The target was 6,7-dimethyl-8-ribityllumazine synthase from Gammaproteobacteria.

Target sequence: MSKSSLPSSKDQRIAFIQASWHQDILQEGKDSFIEEMTKLGYSADQVDLYQLPGAFEIPLKCKTLAATGKYSLLIASGFVVDGGIYRHEFVAEAVISGLMNVQLQTQTPILSMVLTPKKYDGSTKDNEFFLNHFRIKGKEIAEACHSLLATANHQQML

Starting minibinder sequence: MIKSFSELLEFISKAMKEFQKNIEDIDYLEIPFYFKAEGEKEYQKYVLILDYDEGAYIFSIKKV

Computed backbone of the complex, before any changes:
Amino acid sequence: MSKSSLPSSKDQRIAFIQASWHQDILQEGKDSFIEEMTKLGYSADQVDLYQLPGAFEIPLKCKTLAATGKYSLLIASGFVVDGGIYRHEFVAEAVISGLMNVQLQTQTPILSMVLTPKKYDGSTKDNEFFLNHFRIKGKEIAEACHSLLATANHQQML
Amino acid sequence: MIKSFSELLEFISKAMKEFQKNIEDIDYLEIPFYFKAEGEKEYQKYVLILDYDEGAYIFSIKKV
Repeated sequence: MSKSSLPSSKDQRIAFIQASWHQDILQEGKDSFIEEMTKLGYSADQVDLYQLPGAFEIPLKCKTLAATGKYSLLIASGFVVDGGIYRHEFVAEAVISGLMNVQLQTQTPILSMVLTPKKYDGSTKDNEFFLNHFRIKGKEIAEACHSLLATANHQQML
Repeated sequence: MIKSFSELLEFISKAMKEFQKNIEDIDYLEIPFYFKAEGEKEYQKYVLILDYDEGAYIFSIKKV
């Protein structure tokens, strides 16, 4: 029995949601992600970019975006180094818990590259380290994104 | 055995929550699973990779 034509993974839309702090570092991760996705056969215009004030706002935004039905996958990106009211472990825990709950509620996969390092002093050396680290994470997240989209696209073909 | 993409997301979310609860003990985990997309003839083997890196909780799947 023949099946109707179904959209390929290259017709999928991706939301890339990033917090506002440390834009130079976050930009490196975003650029690396898009570069790797292009190598994997996607177009950069398949990725919609969203900017948020902080990491705590990411799970709610993801829920809102998933509810639109436009996106096959969401990417959450952030770099949280403020030692203010909350310790970095609590921020990391709150973000991932929120993201996994949204993923369950919306059945939209959500990948996270929200880093909350224990130590960051703003020096040139630390900045260079985290620029490179986000570059690596962007590539890894693109590979994970592709694997999930390929798996989702296979199910959609049924 | 995972039968649908919805079940896969449930598996991933549950595995991540358990990983988070045990982060003091382990910060890297690989969990093998079998997944059969709807309409496929047989299950294929995958691994779910969970990683904690500089506060980021990261997952990926990889076909074996």

However believable they seem, the structures and binding effects described here were all computed, not measured.

## Variant 1

With p.Gln20Ala and p.Ile61Val, the binder came out behind its parent, the starting design, in the prediction. Gln20 had hydrogen-bonded to target Ser97 and touched Glu93, while binder Ile61 had engaged target Ser147 and Leu148. Neither smaller replacement held a steady contact, and the binder sat differently.

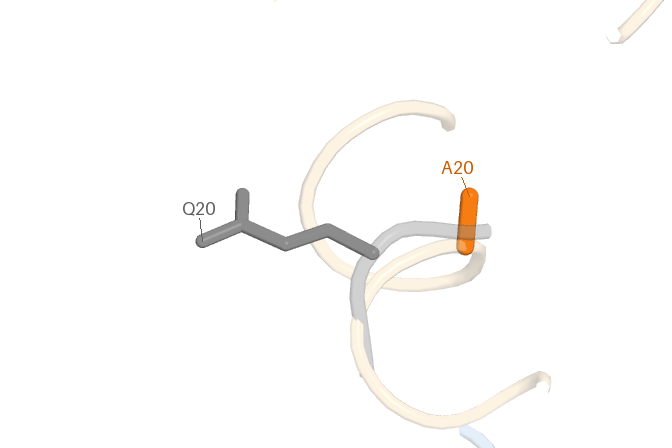
The p.Gln20Ala site, superimposed, with the old side chain gray and the new orange; target residues, blue elsewhere, are too distant to appear. In every panel, a dashed line is a polar contact in that particular model; the text follows the consensus of the predictions, so the two can differ.

## Variant 2

The pair p.Lys17Met and p.Glu54Leu was expected to enhance affinity and gave the new parent. In the binder's helix, Met17 traded a hydrogen bond to target Asn101 for packing against Met100 and Asn101. In a binder loop, Leu54 kept the backbone bond to target Thr116 and contact with Leu115, but met Phe129 and His133 instead of Phe130. Either largely nonpolar patch may have preferred an uncharged partner.

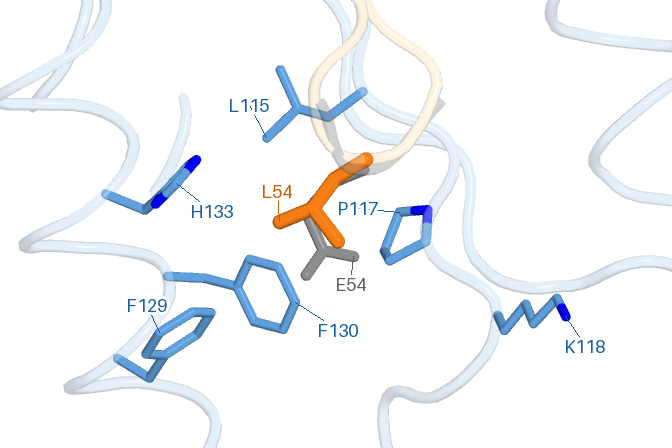
The p.Glu54Leu site with target Leu115, Phe129, Phe130 and His133.

## Variant 3

The edit p.Ser60Asn came out ahead in the prediction and was carried forward. On the binder's third strand, Asn60 still lay against target Ala144 and added a hydrogen bond to Ser147. The amide's longer reach apparently outweighed contacts lost elsewhere with target His154 and Gln155.

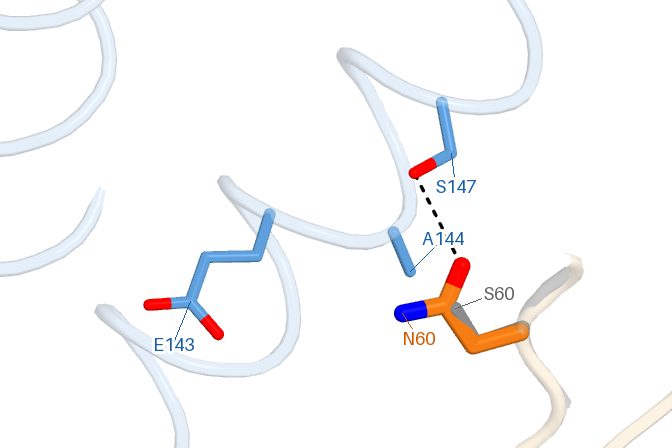
The p.Ser60Asn site with target Glu143, Ala144 and Ser147.

## Variant 4

Combining p.Gln20Val with p.Asn60Arg was expected to reduce affinity sharply. The edits removed amides that had hydrogen-bonded to target Glu93, Ser97 and Ser147. The binder could not be placed reliably, so no new contacts could explain the loss.

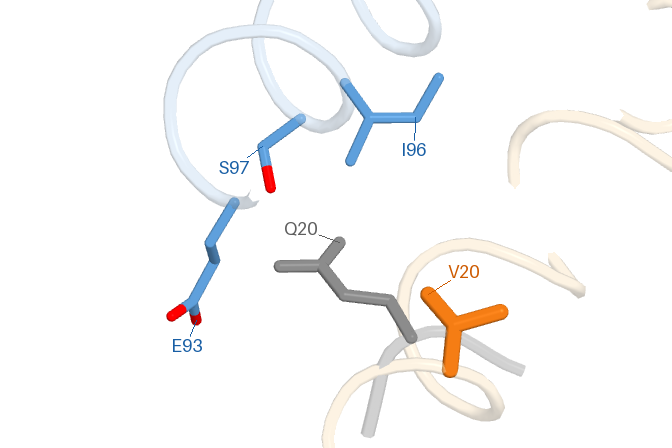
The p.Gln20Val edit overlaid on the parent's pose, with target Glu93, Ile96 and Ser97.

## Variant 5

Predicted affinity was about unchanged by p.Ile58Met, and the parent stayed. On the third strand, methionine kept the contact with target Lys137 and also reached Glu140 and Ile141. More contacts brought no clear benefit, perhaps because holding a flexible side chain still has a cost.

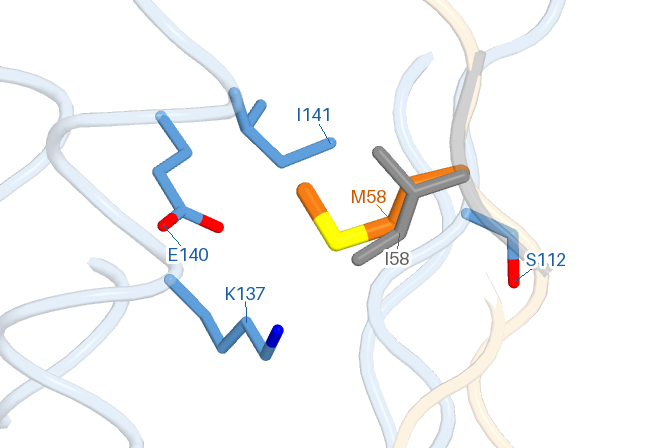
The p.Ile58Met site with target Lys137, Glu140 and Ile141.

## Variant 6

The edit p.Phe35Tyr came out roughly level in the prediction and was not kept. Either ring, on the binder's first strand, rested against target Thr151. Binder Gln20 lost its hydrogen bond to target Ser97 without evident penalty.

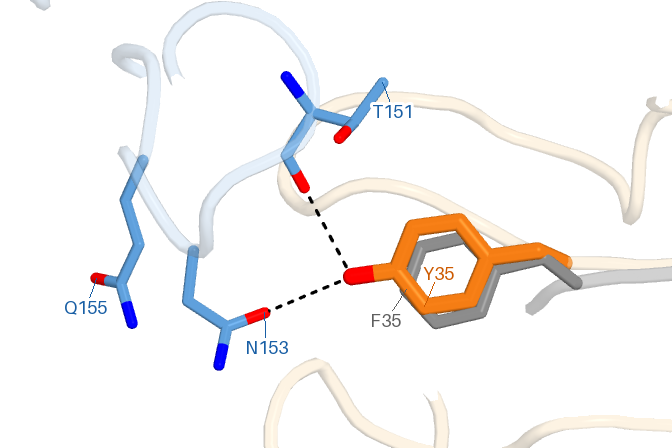
The p.Phe35Tyr site with target Thr151, Asn153 and Gln155.

## Variant 7

Little change in affinity was expected from p.Gly39Asn, so glycine remained. This binder loop position had made no steady contact, and asparagine only grazed target His154, suggesting a site at the interface's margin.

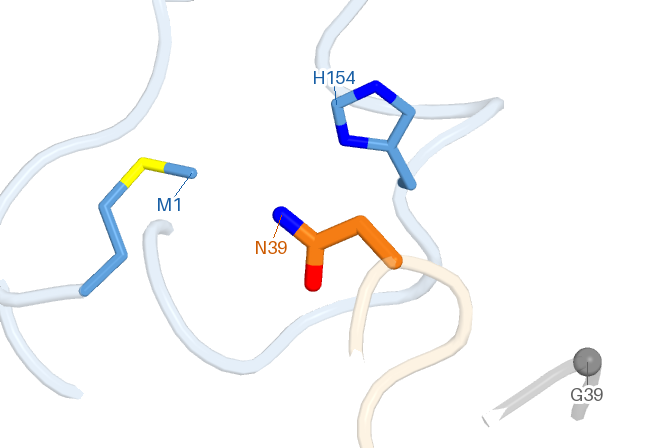
The p.Gly39Asn site, superimposed, with target Met1 and His154.

## Variant 8

Together, p.Gln20Ile and p.Leu54Glu fell far behind in the prediction. The binder adopted another pose, in which Ile20 merely brushed target Met100 and Glu54 had no steady partner. Glutamate had been compatible with the starting pose, which cast suspicion on the loss of Gln20.

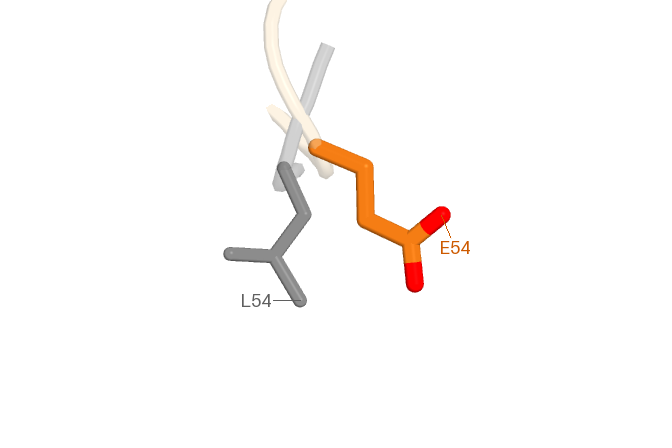
The p.Leu54Glu site, superimposed, with no target residue near enough to draw.

## Variant 9

On its own, p.Gln20Leu was expected to reduce affinity greatly. Glutamine had hydrogen-bonded to target Glu93 and Ser97 and lain against Ile96, whereas leucine met target Met100 in a different pose. The two side chains are similar in size, so this site probably favored glutamine's polar tip or its shape.

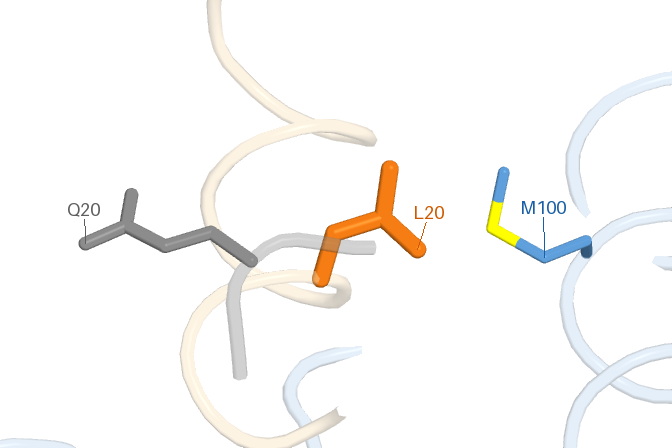
The p.Gln20Leu site, superimposed, with target Met100.

## Variant 10

The variant carrying p.Ser13Thr and p.Gln20Glu came out far behind in the prediction. In the helix, Thr13 preserved serine's contacts with target Met100, Gln103 and Leu104, but binder Glu20 left glutamine's partners for target Met100. Repulsion from target Glu93 was a plausible cause, though neither edit was tested alone.

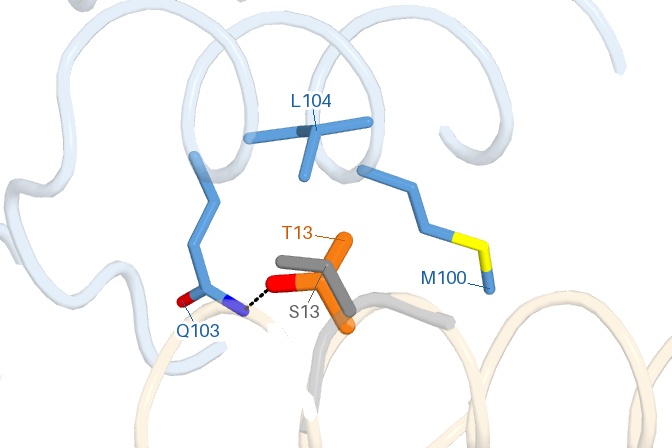
The p.Ser13Thr site with target Met100, Gln103 and Leu104.

## Variant 11

For p.Tyr57Arg with p.Phe59Leu, a large reduction in affinity was expected. These third-strand rings had covered nonpolar target residues, the first Ala92 and Ile96, the second Ile110, Leu111 and Leu148. In a shifted pose, both replacements met target Glu140, with binder Arg57 forming a salt bridge but also approaching the like charge of target Lys137. The ion pair seemingly could not repay the lost hydrophobic packing.

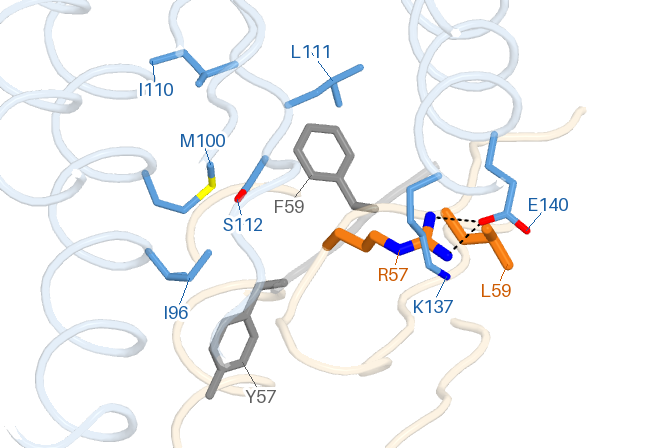
The p.Tyr57Arg and p.Phe59Leu sites with target Ile96, Ile110, Leu111, Lys137 and Glu140.

## Variant 12

With p.Met17Leu and p.Phe59Tyr, the design came out ahead in the prediction and became the parent. Tyr59 retained the ring's packing and added hydrogen bonds to target Gln103 and the backbone of Ile110. Binder Leu17 lay against target Ser97 and Met100, leaving Asn101. Satisfying polar groups beside a hydrophobic patch may have helped, but the edits' contributions were not separated.

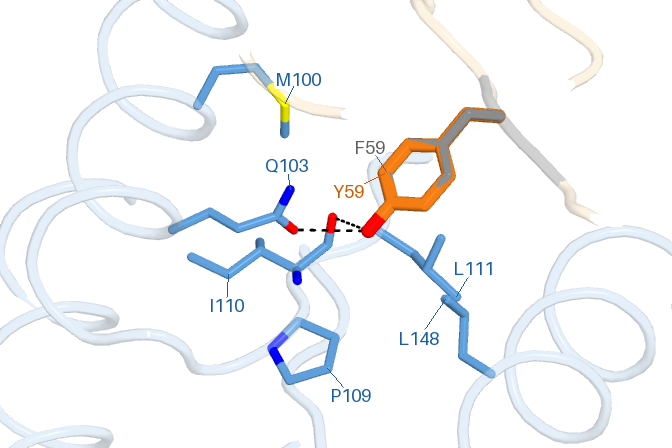
The p.Phe59Tyr site with target Gln103, Ile110, Leu111 and Leu148.

## Variant 13

The single edit p.Ala56Asp was expected to reduce affinity severely. Ala56 had nestled against target Met113 and Leu115 while its backbone paired with that of Val114. No trustworthy pose emerged for the variant, but a larger, charged group would probably be costly to bury where two strands meet.

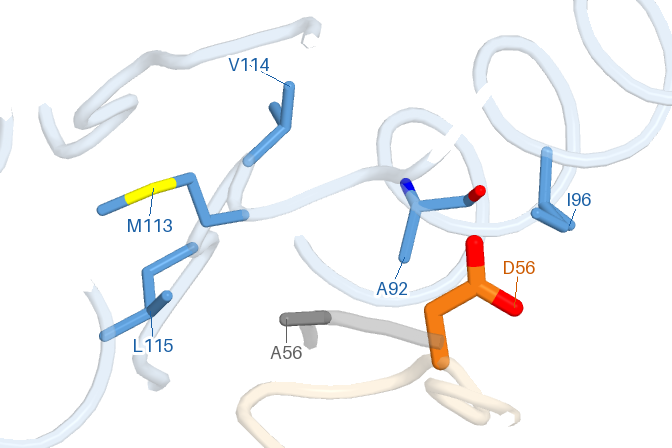
The p.Ala56Asp edit overlaid on the parent's pose, with target Met113, Val114 and Leu115.

## Variant 14

The prediction put p.Asp53Glu with p.Leu54Arg far behind the parent. Asp53 had formed a salt bridge with target Lys137 and a hydrogen bond with His133, while binder Leu54 had covered the patch around target Leu115. The pose shifted, and neither replacement held a contact. Both may have been too long, and arginine too polar.

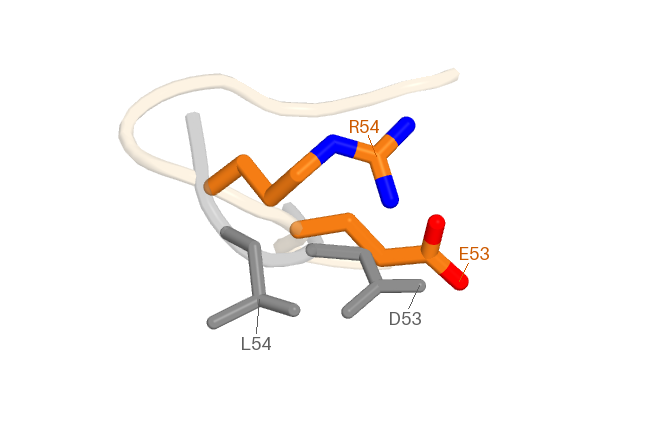
The p.Asp53Glu and p.Leu54Arg sites, superimposed, with no target residue in drawing range.

## Variant 15

Introducing p.Leu17Ala was expected to reduce affinity. Alanine lost leucine's contacts with target Ser97 and Met100, suggesting that this helix position needed reach. Binder Gln20 regained a hydrogen bond to target Ser97, absent since variant 12, but this did not compensate.

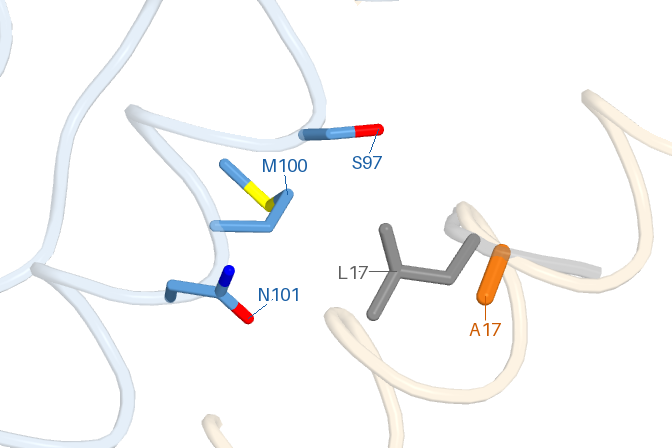
The p.Leu17Ala site with target Ser97, Met100 and Asn101.

## Variant 16

Pairing p.Phe5Ser with p.Tyr59Arg left the design far behind in the prediction. Phe5, early in the helix, had covered target Pro109, Leu148 and Ala152, and binder Tyr59 had also met Leu148. Removing both rings likely weakened one hydrophobic cluster, although the variant's placement was too uncertain to tell.

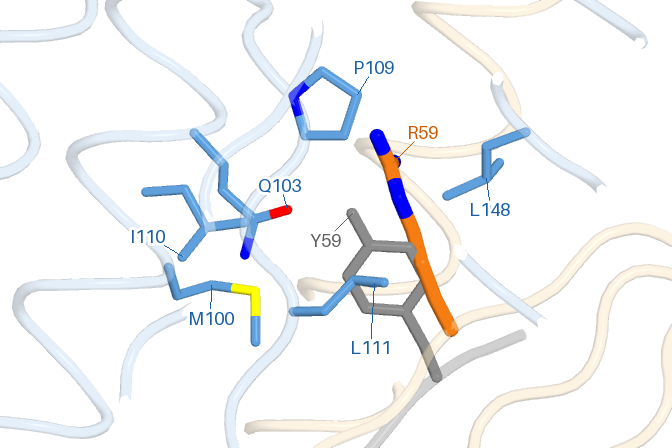
The p.Tyr59Arg site with target Gln103, Ile110, Leu111 and Leu148.

## Variant 17

The edits p.Glu40Asp and p.Ile61Asp were expected to reduce affinity steeply, and yielded no dependable pose. Loop residue Glu40 had lacked a steady contact, whereas Ile61 had leaned on target Leu148 and Thr151. Placing a charge against that largely nonpolar surface was the likelier cause.

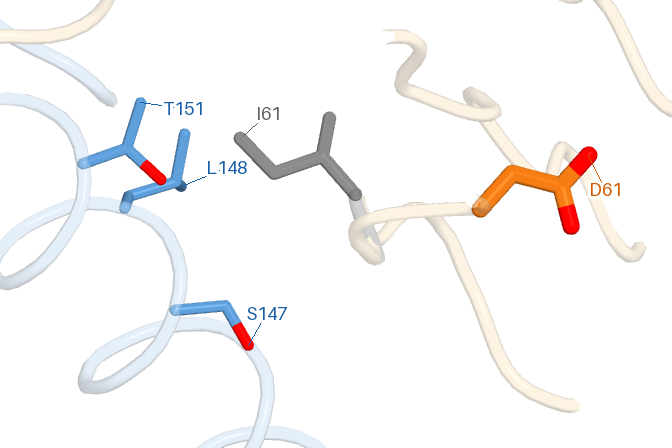
The p.Ile61Asp edit overlaid on the parent's pose, with target Ser147, Leu148 and Thr151.

## Variant 18

With p.Gln20Tyr and p.Ala56Asp, the binder came out far behind in the prediction. Position 20 lost touch with target Glu93 and Ile96, and position 56 with target Met113, Val114 and Leu115. Aspartate alone had already been very costly, so tyrosine's share remained unknown.

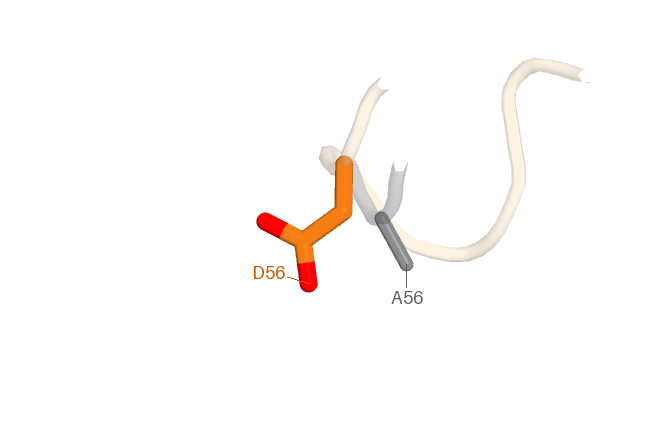
The p.Ala56Asp site, superimposed, with no target residue close enough to show.

## What the predictions favored

The best design was variant 12, far ahead of the start in the prediction. Its net edits were p.Lys17Leu, p.Glu54Leu, p.Phe59Tyr and p.Ser60Asn.

Final sequence: MIKSFSELLEFISKAMLEFQKNIEDIDYLEIPFYFKAEGEKEYQKYVLILDYDLGAYIYNIKKV

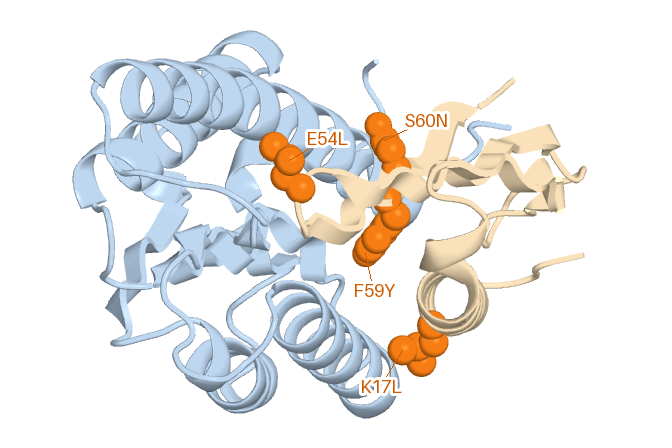
The final complex, with the target pale blue, the binder pale orange and side chains that differ from the start as orange spheres.

The modelled interface rested on the binder's helix, its third strand and the residues just before that strand. Along the helix, the predictions favored a sizeable nonpolar residue at 17, against target Met100, and glutamine at 20, beside target Glu93 and Ile96. Every variant replacing Gln20 fell behind, although its bond to target Ser97 appeared dispensable. Binder Phe5 and Leu9 supplied further packing, but neither was tested alone.

Toward and along the strand, the favored combination was Asp53 facing target Lys137, leucine at 54, a small residue at 56, aromatic rings at 57 and 59, asparagine at 60 reaching target Ser147, and isoleucine at 61. Tyrosine at 59 offered both packing and hydrogen bonds. Of these positions, only 56 and 60 were tested by single edits.

The predictions argued against adding charge at binder positions 54, 56 or 61, stripping the interface's aromatic rings, shortening residue 17 to alanine, or making residue 20 hydrophobic. The edits tried at 35, 39 and 58 made little difference.